# Substitutions in a minibinder against a putative gamma-glutamylcyclotransferase from Moorella

The binder covers a mixed surface of strands, loops and helices on the target, a putative gamma-glutamylcyclotransferase from Moorella. Aromatic side chains on this surface offer nonpolar packing, while aspartates, a glutamate and arginines offer charged partners. All structures and binding effects described here come from computation, not from measurement.

Target sequence: MLKQEKIPIFVYGTLMSIHSNRMRSLGGDGPYLGVLHGYAIYQVAYDFPGIVPEPGGKVMGEVFYIPQQAFASLDRYEGVPDLYRREEAEVEMARGGTVRAQVYVWNGGPEGRKIPFSEQPWRPKV

Starting binder, 87 residues: MTIEEKDKEAEEYFKELKKENPEEFERQKKLQYLKLKAHLIENGYEDKIPEEISDESFLELAKFFIENQEDPDKDLERLKNIAKAMQ

This is the structural model for those sequences.
């Protein structure tokens, strides 16, 4: 049996390392800081954000490498397909280069307050 | 902010939102319901998913997710009780 390969995922909200241990609990390696281009981040609900495609947009977040098996439960946790869809996108890594990572994208469109890059990474209300 | 302060702030926010923008209130109520549904399915309680959500149960659910943002499954029993209260 070949060793199970870990798959990159970009997180930008409640799953970021400063807010949650879930990525590490799923066996994830990280965090690795990155910027997702071509999306904008919105405060879609009182307590969580979502991103939507937007030319010129930027989203600050983290890449983790998690086992492929983790995505089924993570998709359910993220409420796919009602809340988010999962797709691939290019992430510019802080250390250089790019990674094509999985990302959860909001299905509701641009709702709530748009969060400018100067206020990122996303933080819950304190 | 303490848990109590976060709960009070959220309660005040949603009470004002319902008065000032009922359409947005209903949208956010549905989002919290969908989040509950996802967590119940993830944890094998698909049969406990309520059909509707009351304003009272919504406020309890919103507070639950604020209090348990890091890991909502840590207090799954409370989450299930909130779902039961929705009938």
């Amino acid at each position: 049996m070949l060793k199970q390969e870990k798959i990159p995922i970009f997180v930008y909200g409640t799953l970021m390392s400063i807010h949650s241990n879930r990525m590490r609990s799923l066996g994830g390696d990280g965090p690795y800081l990155g910027v997702l281009h071509g999306y904008a981040i919105y405060q879609v609900a009182y307590d969580f954000p979502g991103i939507v495609p937007e030319p010129g947009g930027k989203v600050m977040g983290e890449v983790f490498y998690i086992p492929q098996q983790a995505f089924a439960s993570l998709d359910r946790y993220e409420g796919v397909p009602d809340l988010y869809r999962r797709e691939e996108a290019e992430v510019e890594m802080a250390r250089g280069g790019t990674v094509r990572a999985q990302v959860y994208v909001w299905n509701g469109g641009p709702e709530g307050r748009k969060i400018p890059f100067s206020e990122q990474p996303w933080r819950p209300k304190v | 902010m303490t848990i109590e302060e976060k709960d009070k702030e959220a309660e005040e926010y949603f009470k004002e939102l319902k008065k000032e923008n009922p359409e947005e209130f209903e949208r956010q109520k549905k989002l919290q319901y969908l989040k509950l549904k996802a967590h119940l399915i993830e944890n094998g309680y698909e049969d406990k998913i309520p059909e509707e959500i009351s304003d009272e149960s919504f406020l309890e659910l919103a507070k639950f997710f604020i209090e348990n943002q890091e890991d909502p499954d840590k207090d799954l029993e409370r989450l299930k009780n909130i779902a039961k209260a929705m009938q």

In the starting model, binder A10, Y13, F14 and I66 gather around target Y46. The binder's second helix supplies much of the remaining interface, running from R27, paired with target E111, to E42, paired with target R76. A loop containing binder positions 69 to 73 reaches target N21, R22, Y77 and P124. Each variant is made from the running best, initially this design, and compared with it.

## 1. I to K at position 41

With I to K at position 41, the binder is predicted to end up binding about as well as before. The position lies on the second helix, but neither isoleucine nor lysine keeps a steady contact with the target, which probably explains why a new charge matters so little. The substitution is not kept.

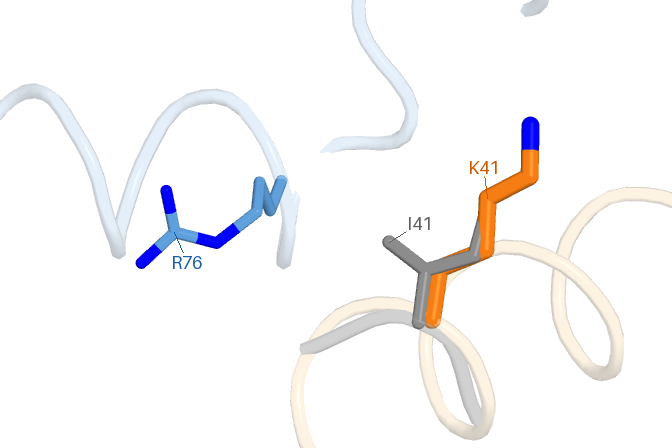
I to K at position 41 near target R76, with the old side chain in gray, the new one in orange and the target in blue. These views use one predicted model apiece and draw its polar contacts as dashes; a bond that most other predictions lack is treated as absent in the text.

## 2. E to N at position 9

In terms of predicted binding, E to N at position 9 is a step backward from the running best. The glutamate, on the first helix, only grazes target Y46 and V126, and the asparagine grazes Y46 alone.

The larger changes lie on the second helix. Binder K35 and K37 lose their salt bridges to target D47 and D82, respectively, and binder L34 leaves target D82, although K35 gains packing against target L83. The cost therefore seems indirect, by a route the contacts do not reveal. The starting design remains the running best.

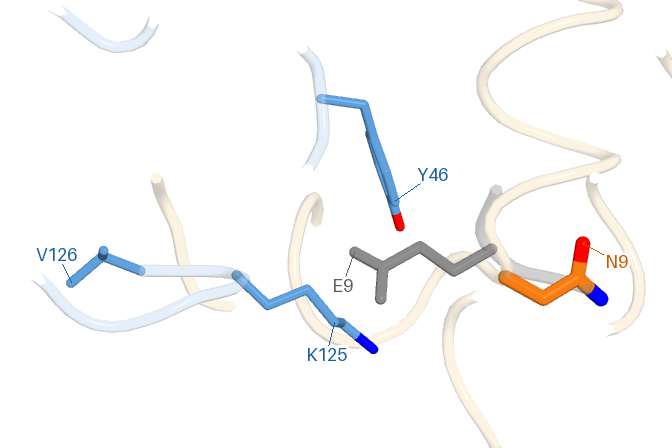
E to N at position 9, with target Y46, K125 and V126.

## 3. Y to V at position 13 and D to Y at position 71

Under Y to V at position 13 and D to Y at position 71, the computed affinity moves downward. Valine on the first helix still touches target Y46, though it has less surface to offer than a ring. In the binder loop, the aspartate's salt bridge to target R22 gives way to a tyrosine that merely brushes target R22 and S25. Either change could account for the decline, and neither is kept.

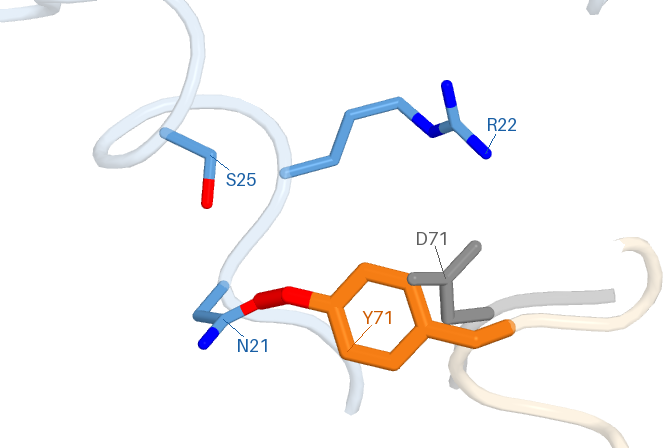
D to Y at position 71, with target N21, R22 and S25.

## 4. H to D at position 39 and P to M at position 72

With H to D at position 39 and P to M at position 72, the binder is expected to bind worse. The histidine on the second helix and the proline in the loop both rest against target Y77, whereas neither replacement holds a lasting contact. Salt bridges from binder K35 to target D47 and from binder D71 to target R22 also disappear. Uncovering the tyrosine ring plausibly contributes, but the two substitutions cannot be weighed separately. Both are dropped.

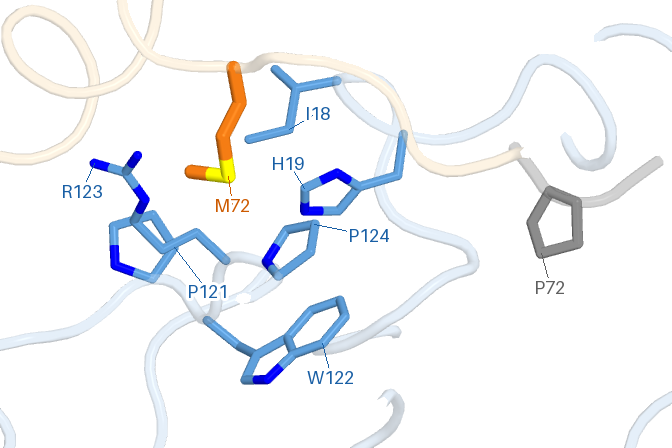
P to M at position 72, with the old binder laid onto the new pose beside target I18, H19 and P121 to P124.

## 5. Y to I at position 13 and R to M at position 27

For modelled binding, Y to I at position 13 with R to M at position 27 is a large step backward. In the running best, binder Y13 lies against target Y46, while R27 on the second helix hydrogen-bonds to the backbone of target V44 and both packs and pairs its charge with target E111. The variant cannot be placed reliably on the target, so its contacts are unknown. Methionine lacks arginine's charge and hydrogen-bond donors, a likely cost, although the lost ring at position 13 may also matter. The pair is discarded.

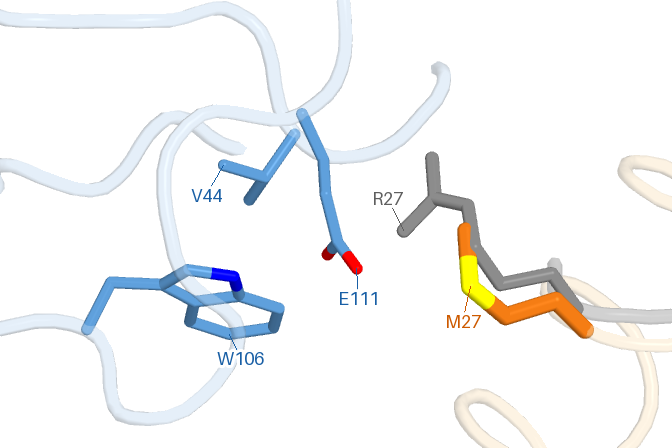
R to M at position 27, with the variant laid onto the earlier design's pose beside target V44, W106 and E111.

## 6. R to N at position 27

Under R to N at position 27, the predicted affinity falls steeply. Again no dependable binding geometry emerges, and this time a single substitution is responsible. Asparagine can donate hydrogen bonds, but it is short and neutral. The arginine probably anchors the binder because its long, positive side chain engages target E111 and the backbone of target V44 at once. Binder R27 stays.

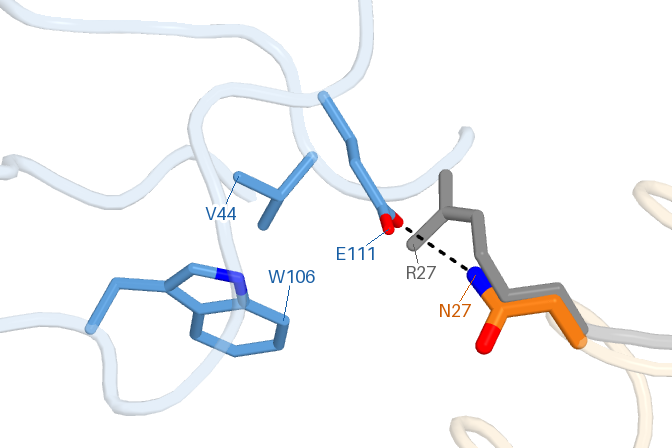
R to N at position 27, with target V44, W106 and E111.

## 7. L to Y at position 31 and D to T at position 73

With L to Y at position 31 and D to T at position 73, the binder ends up binding far worse in the prediction. The leucine, on the second helix, nestles against target F48 and W106, and the loop aspartate forms a salt bridge with target R22. The variant's placement is too uncertain for new contacts to be read. A larger, polar-tipped tyrosine may fit poorly against the aromatic pair, and threonine cannot supply the charge, but neither effect is isolated. The starting design is retained.

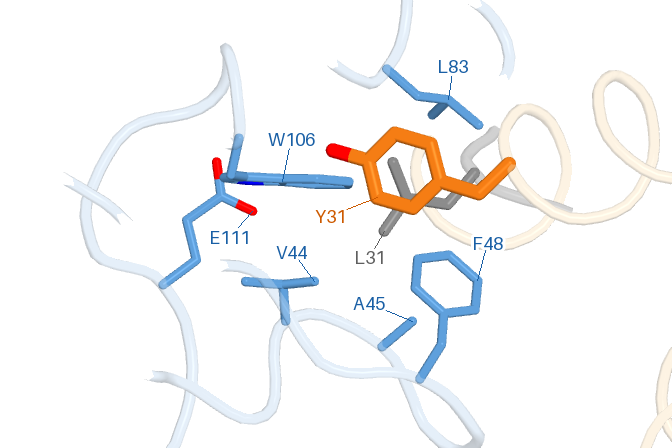
L to Y at position 31, with target V44, A45, F48, L83, W106 and E111.

## 8. E to F at position 42

In terms of predicted binding, E to F at position 42 is a large improvement over the running best. The glutamate, late in the second helix, lies against target S73 and R76 and forms a salt bridge with the latter. Phenylalanine gives up that bridge, keeps both packing contacts and adds target Y77.

An exposed salt bridge often yields little net energy, because both partners interact well with water. A ring that covers a tyrosine and part of an arginine side chain appears to suit this target helix much better. The variant becomes the running best.

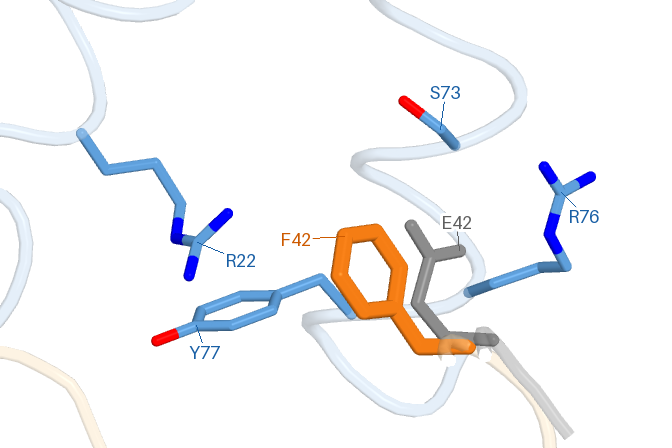
E to F at position 42, with target R22, S73, R76 and Y77.

## 9. A to I at position 62 and E to G at position 70

Under A to I at position 62 and E to G at position 70, the computed affinity moves upward. Alanine on the third helix has no stable target contact, whereas the longer isoleucine joins the cluster around target Y46. Binder E70 only skims target H19 and S20 in the running best, while glycine makes a backbone hydrogen bond to S20, perhaps because it lets the loop bend more freely.

Elsewhere, binder F42 gains target R22 and binder Q28 loses its packing with target A45. Each substitution adds a contact, so the credit cannot be assigned to one. Both are carried forward.

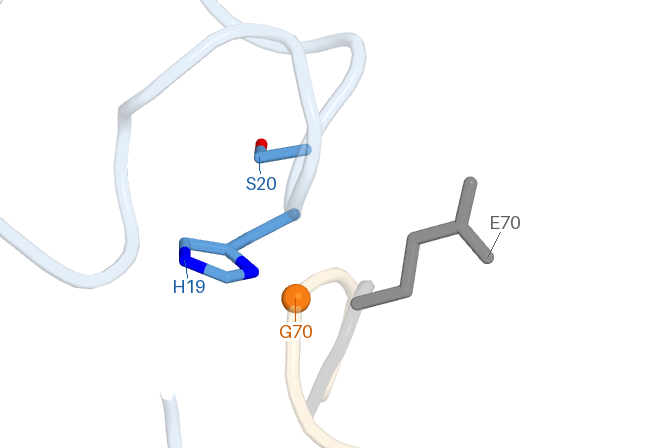
E to G at position 70, with target H19 and S20.

## 10. H to L at position 39 and Q to I at position 69

With H to L at position 39 and Q to I at position 69, the binder is predicted to bind better. Leucine preserves the histidine's contact with target Y77 using a wholly nonpolar side chain. In the loop, isoleucine gives up a hydrogen bond that glutamine makes to the backbone of target D47 in the running best, but it keeps target P124 and adds target H19. Binder D71 also settles against target S20. Better burial of nonpolar surface at either site could explain the gain, and both substitutions enter the running best.

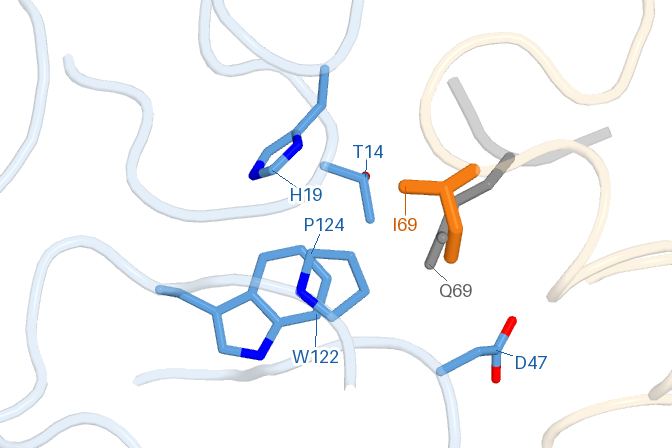
Q to I at position 69, with target T14, H19, D47, W122 and P124.

## 11. A to V at position 10 and Y to F at position 13

For modelled binding, A to V at position 10 with Y to F at position 13 is neither a gain nor a loss. Both first-helix positions touch target Y46 before and after. Binder Q28 and L31 pick up packing with target A45, as does binder F42 with target R76, so added contacts do not necessarily improve the prediction. The pair is not kept.

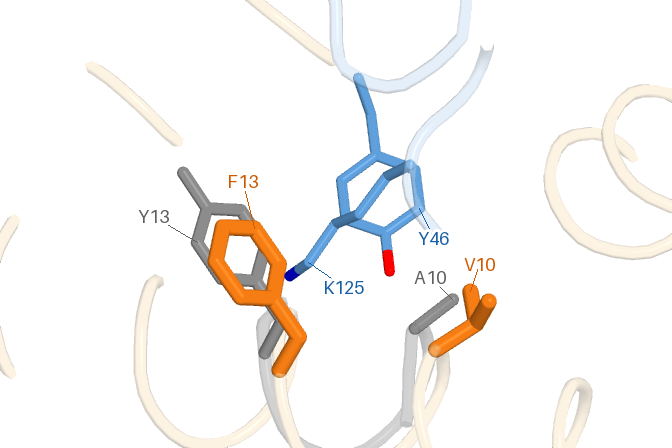
A to V at position 10 and Y to F at position 13, with target Y46 and K125.

## 12. A to V at position 10

Under A to V at position 10 alone, the expected affinity stays about level. Valine meets target Y46 as alanine does, and binder I66 gains a contact with target D47. The site seems to have room for a slightly larger side chain without rewarding it. The running best keeps alanine.

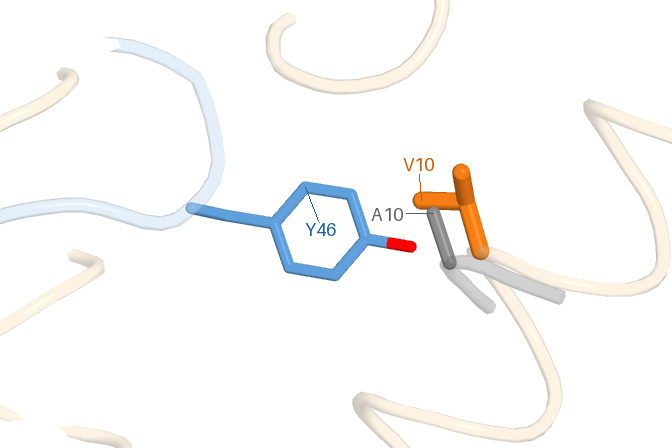
A to V at position 10, with target Y46.

## 13. E to K at position 23 and R to E at position 78

With E to K at position 23 and R to E at position 78, the binder is computed to bind about as well as before. These positions, on the second and fourth helices, have no persistent target contact with either charge. The two reversals also leave the net charge unchanged, which is consistent with the flat result. Neither is adopted.

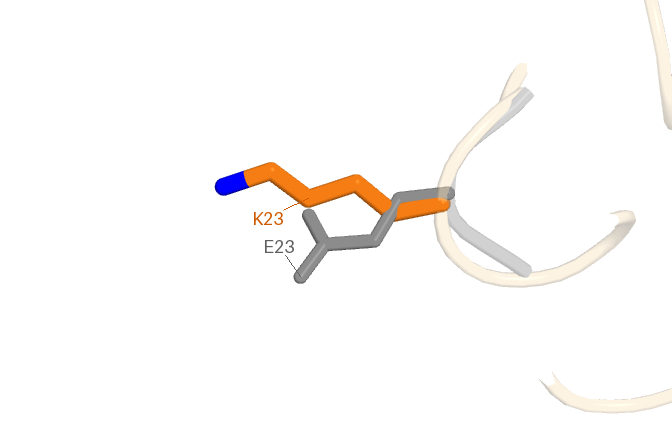
E to K at position 23, with no target residue close enough to be drawn.

## 14. Y to F at position 13 and E to D at position 24

In terms of predicted binding, Y to F at position 13 with E to D at position 24 roughly matches the running best. Phenylalanine maintains the ring contact with target Y46, and binder Q28 regains target A45. Position 24, on the second helix, stays acidic and forms no steady contact in either design. Both changes are chemically conservative, and neither is carried forward.

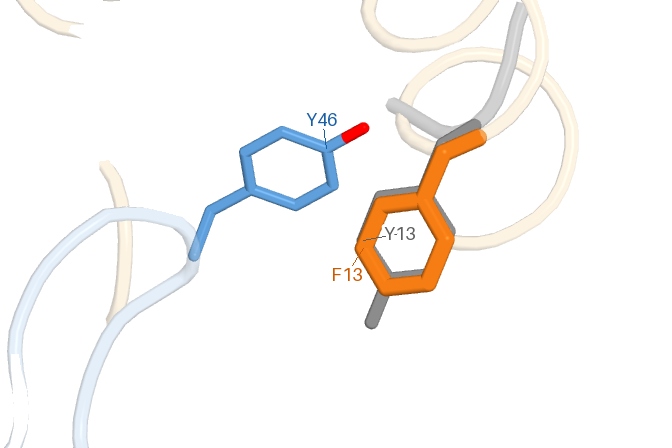
Y to F at position 13, with target Y46.

## 15. Y to F at position 13

Under Y to F at position 13 alone, the modelled affinity is essentially unmoved. The ring still lies against target Y46, and binder Q28 again picks up target A45. Because only the hydroxyl is removed, this variant suggests that it contributes little. The running best keeps tyrosine.

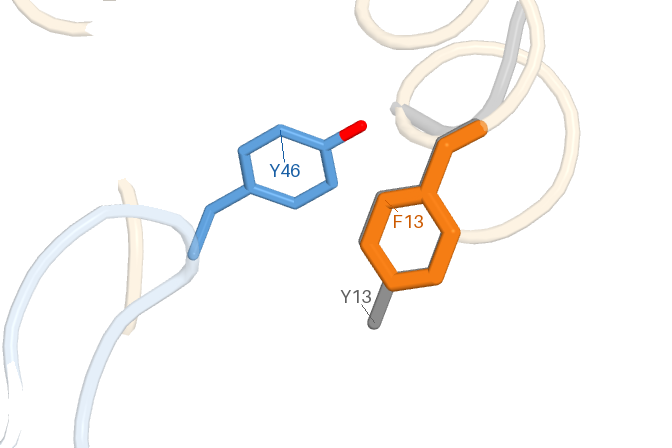
Y to F at position 13, shown beside target Y46.

## 16. Y to F at position 13 and E to Q at position 67

With Y to F at position 13 and E to Q at position 67, the binder is expected to bind much as before. The contact with target Y46 persists, and binder L31 gains target A45. Position 67, on the third helix, does not engage the target steadily as either acid or amide, so its charge appears dispensable. The running best is unchanged.

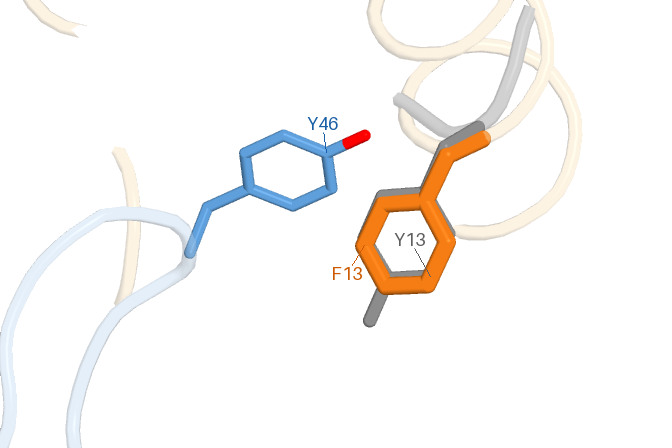
Target Y46 alongside Y to F at binder position 13.

## 17. Q to I at position 32 and F to E at position 42

For predicted binding, Q to I at position 32 with F to E at position 42 is a large step backward. Glutamine on the second helix hydrogen-bonds to target D47, which the nonpolar isoleucine hardly reaches. Glutamate at position 42 restores the salt bridge to target R76 and keeps target S73, but loses the ring's contacts with target R22 and Y77.

Renewed packing of binder Q28 against target A45 and binder P72 against target Y77 does not compensate. Variant 8 suggests that losing the phenylalanine explains much of the drop, while the share due to position 32 is unknown. Both substitutions are rejected.

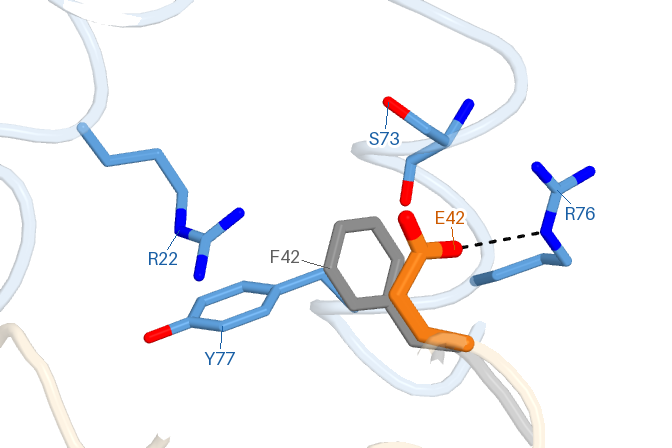
F to E at position 42, with target R22, S73, R76 and Y77.

## The final design and what the predictions favor

The overall best is variant 10, which is predicted to bind far better than the start and has a confidently modelled interface. It carries H to L at position 39, E to F at position 42, A to I at position 62, Q to I at position 69 and E to G at position 70.

Final sequence: MTIEEKDKEAEEYFKELKKENPEEFERQKKLQYLKLKALLIFNGYEDKIPEEISDESFLELIKFFIENIGDPDKDLERLKNIAKAMQ

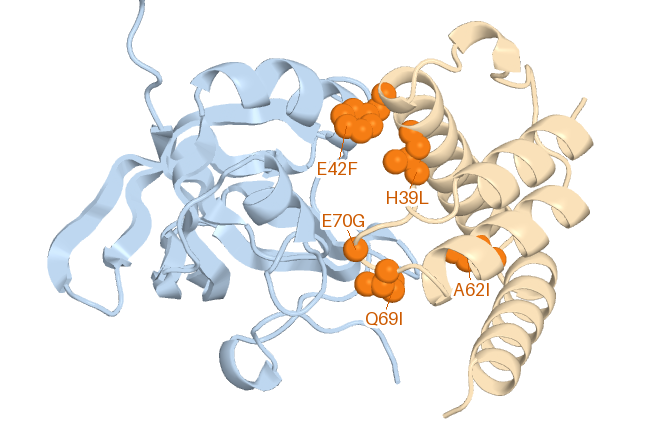
The final complex, with the target in pale blue, the binder in pale orange and the side chains that differ from the start as orange spheres.

The predictions most clearly favor two binder residues, each tested alone: arginine at position 27, linking target V44 and E111, and phenylalanine at position 42, covering target R22, S73 and Y77. Paired substitutions support leucine at position 39 against target Y77, isoleucine at 62 against target Y46, isoleucine at 69 against target H19 and P124, and glycine at 70 beside target S20. Around target Y46, binder position 10 accepts alanine or valine, and position 13 accepts tyrosine or phenylalanine.

The predictions disfavor removing the binder's R27, returning position 42 to glutamate, or placing asparagine at position 9 despite its marginal contact. Less certainly, because the changes come in pairs, they favor keeping binder L31, Q32, D71, P72 and D73, and avoiding aspartate at 39 or a branched aliphatic residue at 13. Charge changes at positions without target contact bring no computed benefit. Overall, the favored binder covers the target's tyrosines with nonpolar side chains while keeping polar partners for target E111, D47 and R22.